The target was the bacterial antitoxin YqcF.

Target sequence: MPSISDADKAIAKAAAQAFGGRPRVARFWDDNHASSVDILTCEDRPQEGVISYSTVGLSGWPLFKGEKEYGARLEIVGACGSAFKGFDNALSTAAFCVINSKWFCCPGVIFPDVLAMYDCSPTMRHFLFVPPFLWEDHLNTLDLDGRKVAWLLAVPISEDERAFAEANGPEKLEELFADRQIDIFNLHRSSQV

Starting minibinder sequence: MSDDPDEDQYERYARLWKSGQREELREIQEEARRRRAAYEAELARRLGFYIDENGEWHLKPDQ

Co-folded model of the target and the binder:
Amino acid sequence: MPSISDADKAIAKAAAQAFGGRPRVARFWDDNHASSVDILTCEDRPQEGVISYSTVGLSGWPLFKGEKEYGARLEIVGACGSAFKGFDNALSTAAFCVINSKWFCCPGVIFPDVLAMYDCSPTMRHFLFVPPFLWEDHLNTLDLDGRKVAWLLAVPISEDERAFAEANGPEKLEELFADRQIDIFNLHRSSQV
Amino acid sequence: MSDDPDEDQYERYARLWKSGQREELREIQEEARRRRAAYEAELARRLGFYIDENGEWHLKPDQ
């Protein structure tokens, strides 16, 4: 029987320890069956009524900036109120954008419409990627199998917020979010712009 | 609209979404959910978890 690489076990362990609580994992395949990514979840984390999510194994795929392989690999994390369905599907689609569509991802990048495709929210449509601040000093960059693996948090944003970030830079949007302490877990939150 | 044979999953889902084909997207999601449920036990073993008698997942201790 084939075995999971030591890297995938280490990533799952790190995510489970960062989130705490009771982990579960599910495998997501792309619809052409050419690739898969796993998503680990922990309920009621980082607070009651919220689910924490992490990809496991996305970092086994190269991250491209243009045609060049980037020197680091990615895992995606998220957190969302447990009442919202489809968030795991949206995160898996973001992962397949990296694997199959070869989209680059670093802090400040926006993946368009990934959340909108799953009808999770009338307002929140896109993912903005930022450092994973929800879990304190956990989820630091790892060195696994000679590759550096970093986590990025996928933050749901509205179309007006996407447009604001394009016009003013994503750093300005992130400052706004911090200043107003937005409810990142609530897919029905108001757009801040 | 004709399919592009090089269309990836994002392009396909975006196309279906923009054209209002929600039922097809839902069917894709439901089949994927069934597949995930069937693979759960193997995945736990692969990632270093065990599933107890109550269906709860536990991280295995270091061996």

All structures and binding effects described here were computed rather than measured, and would need confirming by experiment.

The first variant carried D8T, in the loop before the binder's first helix, where Asp8 lay against the target's Ser101 and formed a hydrogen bond with it. Set against the starting design, the variant was predicted to outperform it, and became the incumbent, the best design so far. Thr8 kept the hydrogen bond and also touched the target's Asn100, while binder Ala14 came into contact with target Met117. Threonine probably suited this spot because it offers a hydrogen-bonding group and a methyl for packing, with no charge to desolvate.

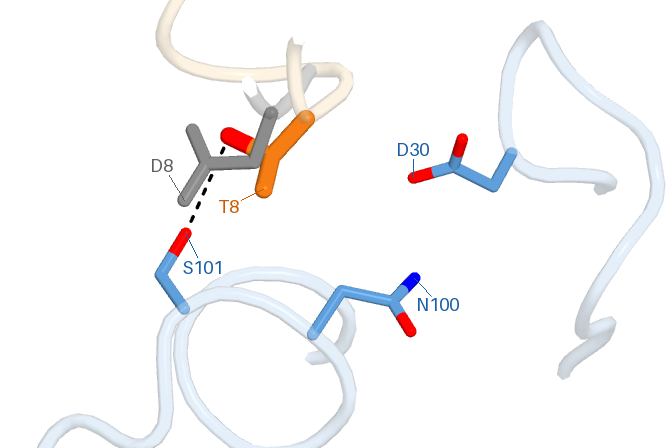
D8T beside target Asp30, Asn100 and Ser101, with the old side chain in gray, the new one in orange and the target's residues in blue. Only one of the repeated predictions is pictured each time, with dashes for its possible hydrogen bonds; the text follows the consensus of the predictions, so the two can differ.

Y10M altered the first helix, where Tyr10 rested on the target's Cys97, Trp103, Val114 and Met117 and hydrogen-bonded to the backbone of its Pro112. In brief, the prediction was far worse, and Tyr10 stayed. The variant could not be placed on the target with confidence. Methionine is hydrophobic but has neither a flat ring nor a hydroxyl, and the loss of either may have mattered.

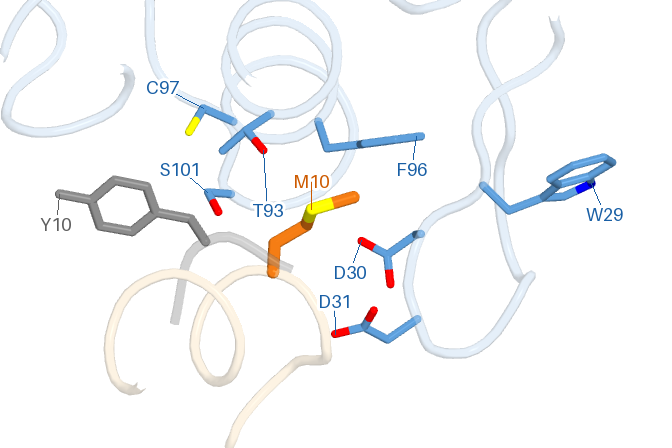
Y10M laid onto the incumbent's pose, with target Trp29, Thr93, Phe96, Cys97 and Ser101 among the residues drawn.

R36A shortened a side chain in the second helix, where Arg36 lay along the target's strand at Ala26, Arg27 and Phe28. Swapped into the incumbent, it boosted predicted binding and was carried forward. Ala36 still touched Phe28, and its backbone formed a hydrogen bond with that of Arg27. Other contacts shifted too: binder Tyr13 and Leu25 reached target Met117, while binder Tyr39 lost its hydrogen bond to target Arg27. The small side chain likely let the helix settle closer to the strand.

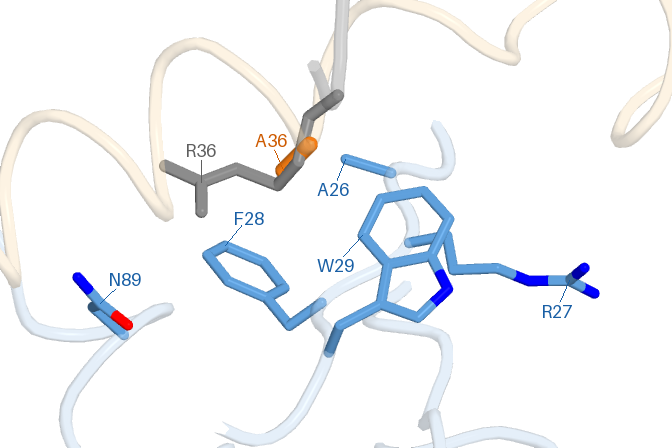
R36A with target Ala26, Arg27, Phe28, Trp29 and Asn89.

R33E reversed a charge one turn earlier in that helix. Arg33 touched the target's Gly86 and Asn89 and formed a salt bridge with its Asp88. This variant was computed to underperform the incumbent by a wide margin and was set aside. No reliable bound structure emerged, but a plausible cause was that glutamate replaced an attraction to Asp88 with a repulsion.

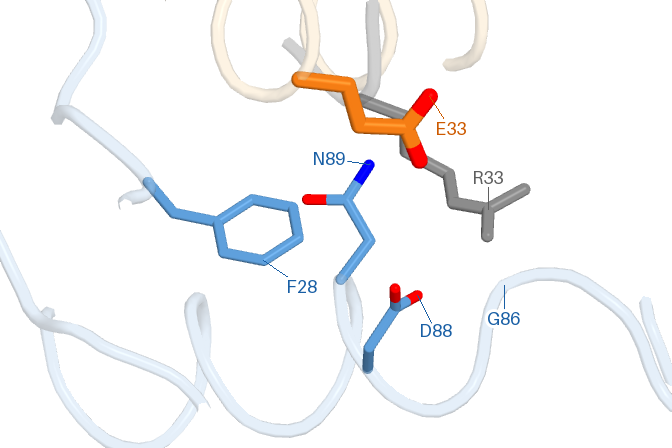
R33E superimposed on the incumbent's pose, near target Phe28, Gly86, Asp88 and Asn89.

L43I exchanged one aliphatic residue for another farther along the second helix, where Leu43 contacted the target's Val25, Ala26 and Arg27. In a word, the predicted effect was neutral, so the incumbent stood. Ile43 held on to Val25 and Arg27 but not Ala26, and elsewhere binder Arg12 lost its salt bridge to target Asp31. The site apparently tolerated a change in side-chain branching.

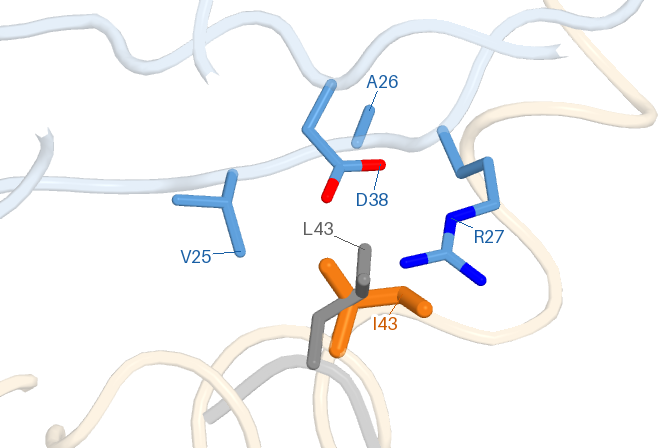
L43I with target Val25, Ala26, Arg27 and Asp38.

I51Q put a polar residue in the binder's first strand, where Ile51 had no persistent contact with the target. Introduced into the incumbent, the mutation strengthened modelled binding and was kept alongside D8T and R36A. Gln51 made no lasting contact either. Elsewhere, binder Glu40 gained packing against target Arg24, and binder Arg46 and Leu47 against target Ile4, while binder Trp57 drew away from target Arg24 and Val25. The contacts did not clearly explain the gain, which may have been indirect.

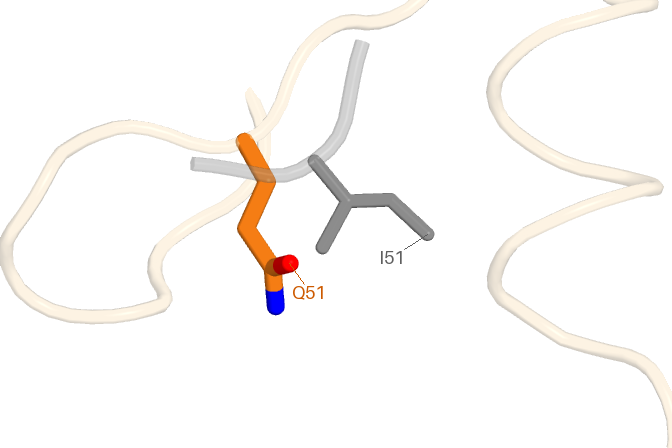
I51Q, with no target residue near enough to be drawn.

L43N returned to binder Leu43, which now touched the target's Asp38 as well as Val25, Ala26 and Arg27. The variant was predicted to match the incumbent, and leucine was retained. Asn43 lay against Val25 alone, but also hydrogen-bonded to its backbone. Nearby, binder Arg46 left target Ile4 and formed a salt bridge with target Asp38. New polar interactions seemed to offset the lost packing, and contact with Val25 was the feature shared by leucine, isoleucine and asparagine.

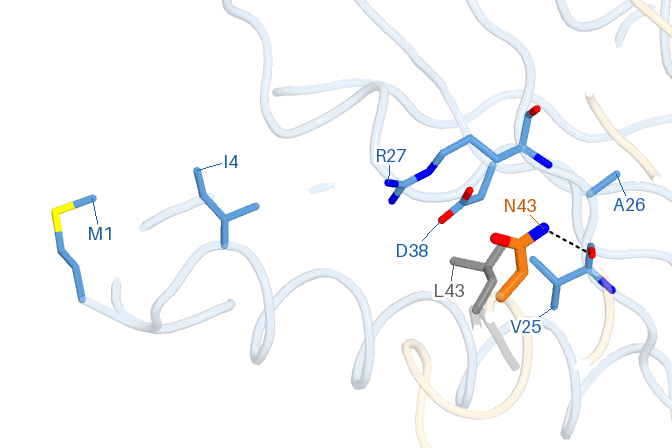
L43N with target Met1, Ile4, Val25, Ala26, Arg27 and Asp38.

Q29F placed an aromatic ring in the second helix. Gln29 leaned on the target's Tyr118, hydrogen-bonded to the backbone of its Met117 and shared a backbone-mediated hydrogen bond with its Asn89. The computed verdict was neutral, and the mutation was not adopted. Phe29 preserved the Asn89 bond and the Tyr118 contact, and met Met117 through packing instead. Nonpolar contact probably made up for the missing hydrogen bond.

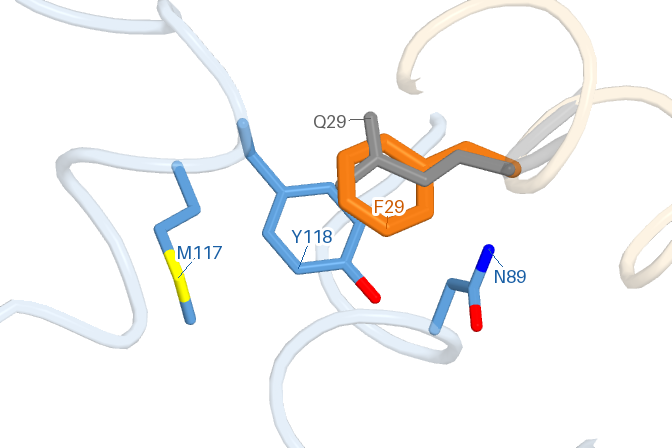
Q29F with target Asn89, Met117 and Tyr118.

L47P changed a residue late in the second helix, where Leu47 nestled among the target's Ile4, Asp8, Ala12 and Val25. Placed in the incumbent, it severely impaired predicted binding and was dropped. The model gave no dependable arrangement of the two proteins. Proline lacks the amide hydrogen that a helix uses and cannot reach as far as leucine, so it may have disturbed both the helix and its packing.

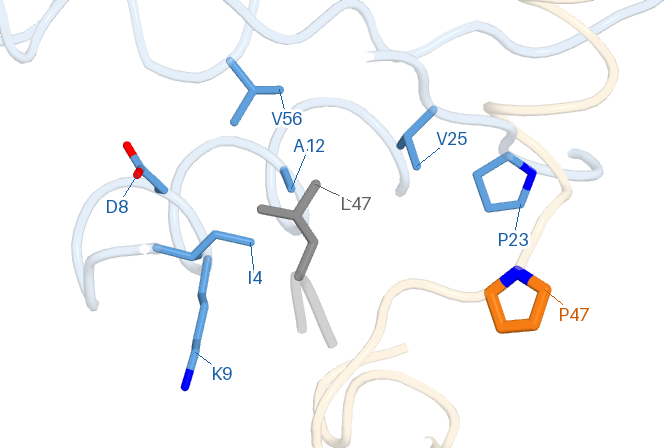
L47P laid onto the incumbent's pose, with target residues including Ile4, Asp8, Ala12, Val25 and Val56.

Q9E replaced an amide with a carboxylate in the first helix. Gln9 hydrogen-bonded to the target's Thr93 and had a backbone-mediated bond with its Asp30. In the prediction, this variant fell far short of the incumbent, which remained in place. Glu9 made neither bond and merely touched target Phe96. A glutamate side chain cannot donate a hydrogen bond as glutamine can, and its charge may have been unwelcome near the target's Asp30 and Asp31.

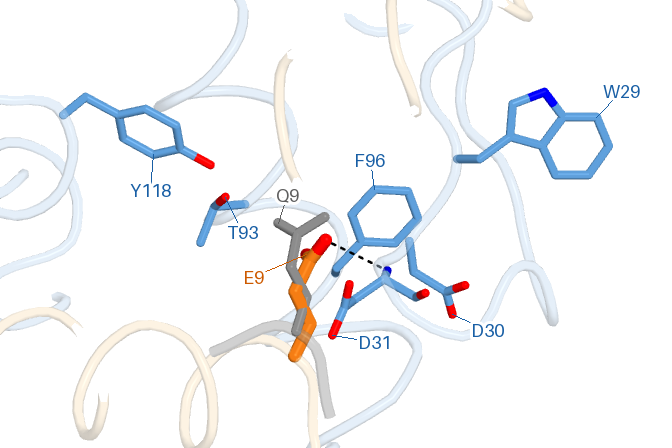
Q9E with target Trp29, Asp30, Asp31, Thr93, Phe96 and Tyr118.

Q9Y substituted a large, uncharged aromatic residue for the same Gln9, with its bonds to target Asp30 and Thr93. Put briefly, the computed result was much worse, and glutamine stayed. No trustworthy complex was obtained. Since both glutamate and tyrosine fared badly, charge alone could not account for the sensitivity here; the site likely favored glutamine's combination of size and hydrogen bonding.

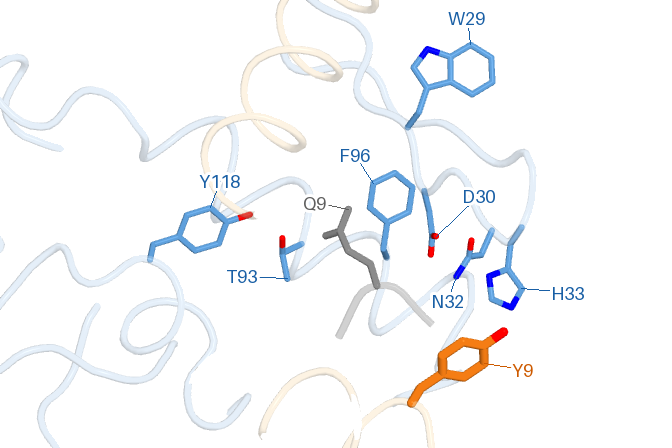
Q9Y overlaid on the incumbent's pose, with target residues including Trp29, Asp30, Thr93, Phe96 and Tyr118.

A36K put a long, positive side chain in the second helix, where Ala36 sat against the target's Phe28. Swapped into the incumbent, it sharply weakened modelled binding and was discarded. Lys36 touched target Ala26 and Phe28 and even formed a salt bridge with Asp88. However, binder Tyr13 lost its contact with target Tyr118, binder Gln29 its bond to target Asn89, and binder Glu40 its packing on target Arg24. Alanine had now outranked both arginine and lysine, suggesting that a long, basic residue here compromised the wider fit.

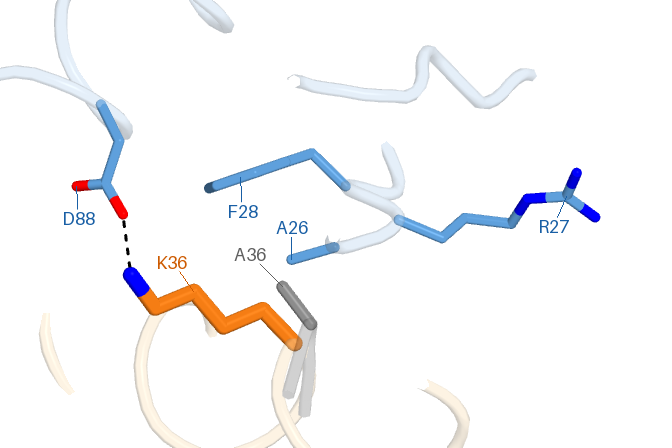
A36K with target Ala26, Arg27, Phe28 and Asp88.

L25F enlarged a hydrophobic residue early in the second helix, where Leu25 touched the target's Met117. The variant was predicted to underperform the incumbent greatly, and leucine was kept. Phe25 reached target Tyr118 as well as Met117, and the first helix gained some contacts, but binder Glu7 lost its bond to target Asn32 and binder Arg33 its contact with target Asn89. The ring may have shifted the binder's seating, although these changes did not readily explain so large a drop.

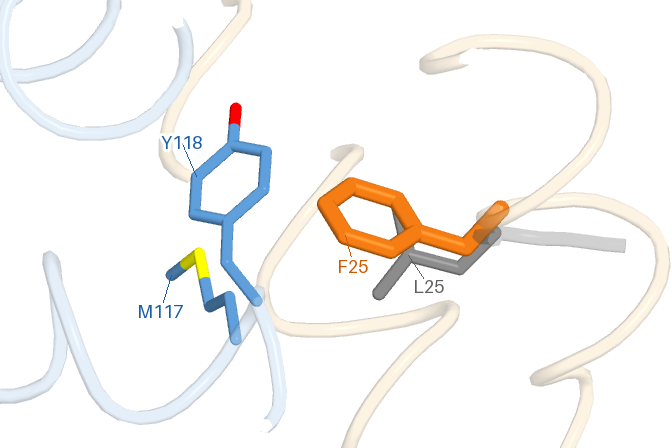
L25F with target Met117 and Tyr118.

L59I lay in the binder's second strand, where Leu59 met a target helix at Lys13 and Gln17. One word summed up the prediction, neutral, and the incumbent was unchanged. Ile59 kept those contacts and added target Ala16. Either aliphatic side chain appeared able to cover this surface.

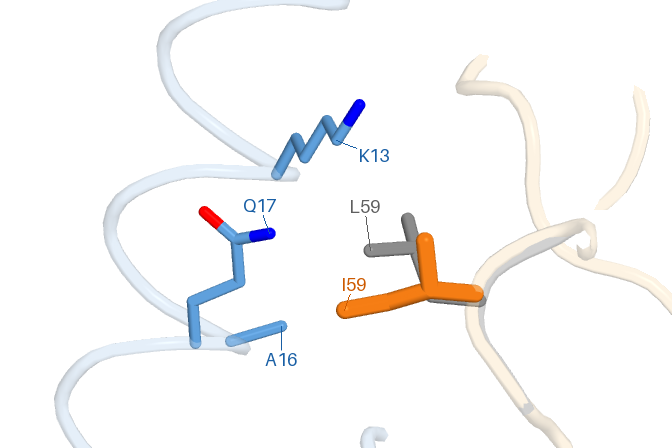
L59I with target Lys13, Ala16 and Gln17.

E7K reversed a charge in the loop before the first helix, where Glu7 made a backbone hydrogen bond with the target's Asn32. Introduced into the incumbent, it left predicted binding essentially unaltered and was not taken up. Lys7 made the same bond, probably because an interaction through the backbone depended little on the charge of the side chain.

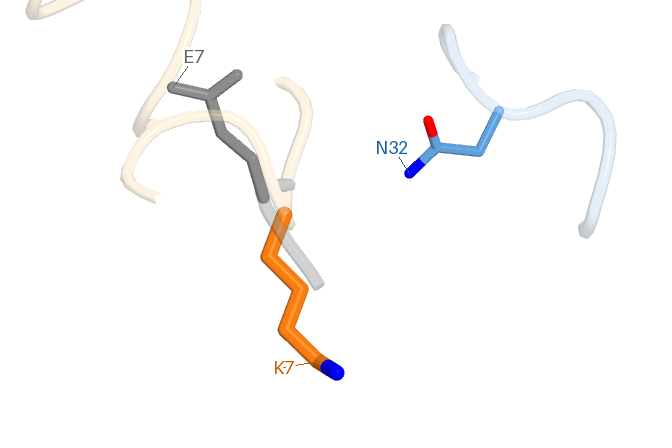
E7K with target Asn32.

The best design overall was therefore D8T/R36A/I51Q. It was predicted to bind far better than the starting design, and its interface was modelled with confidence.

Final sequence: MSDDPDETQYERYARLWKSGQREELREIQEEARRRAAAYEAELARRLGFYQDENGEWHLKPDQ

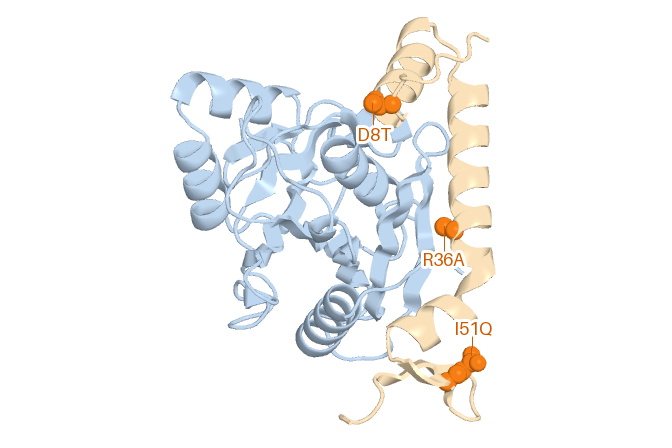
The whole final complex, with the target in pale blue, the binder in pale orange and the side chains of D8T/R36A/I51Q as orange spheres.

Taken together, the predictions favored a binder whose first helix presented Gln9 for hydrogen bonding near target Asp30 and Thr93, and Tyr10 as a hydroxyl-bearing ring against target Cys97, Trp103 and Met117. Just before that helix, threonine was preferred to aspartate at position 8. Along the second helix, they favored a moderately sized hydrophobic Leu25 against target Met117, a positive Arg33 opposite target Asp88, a small Ala36 against target Phe28, and an aliphatic Leu47 among target Ile4, Ala12 and Val25. Away from the interface, glutamine was preferred to isoleucine at binder position 51, while positions 7, 29, 43 and 59 tolerated the replacements tried without benefit.

The binder changes to avoid, by these predictions, were glutamate or tyrosine at 9, methionine at 10, phenylalanine at 25, a negative charge at 33, a long basic side chain at 36 and proline at 47. An added salt bridge or a larger contact surface did not by itself improve predicted binding, so each local gain had to be weighed against the fit of the whole interface.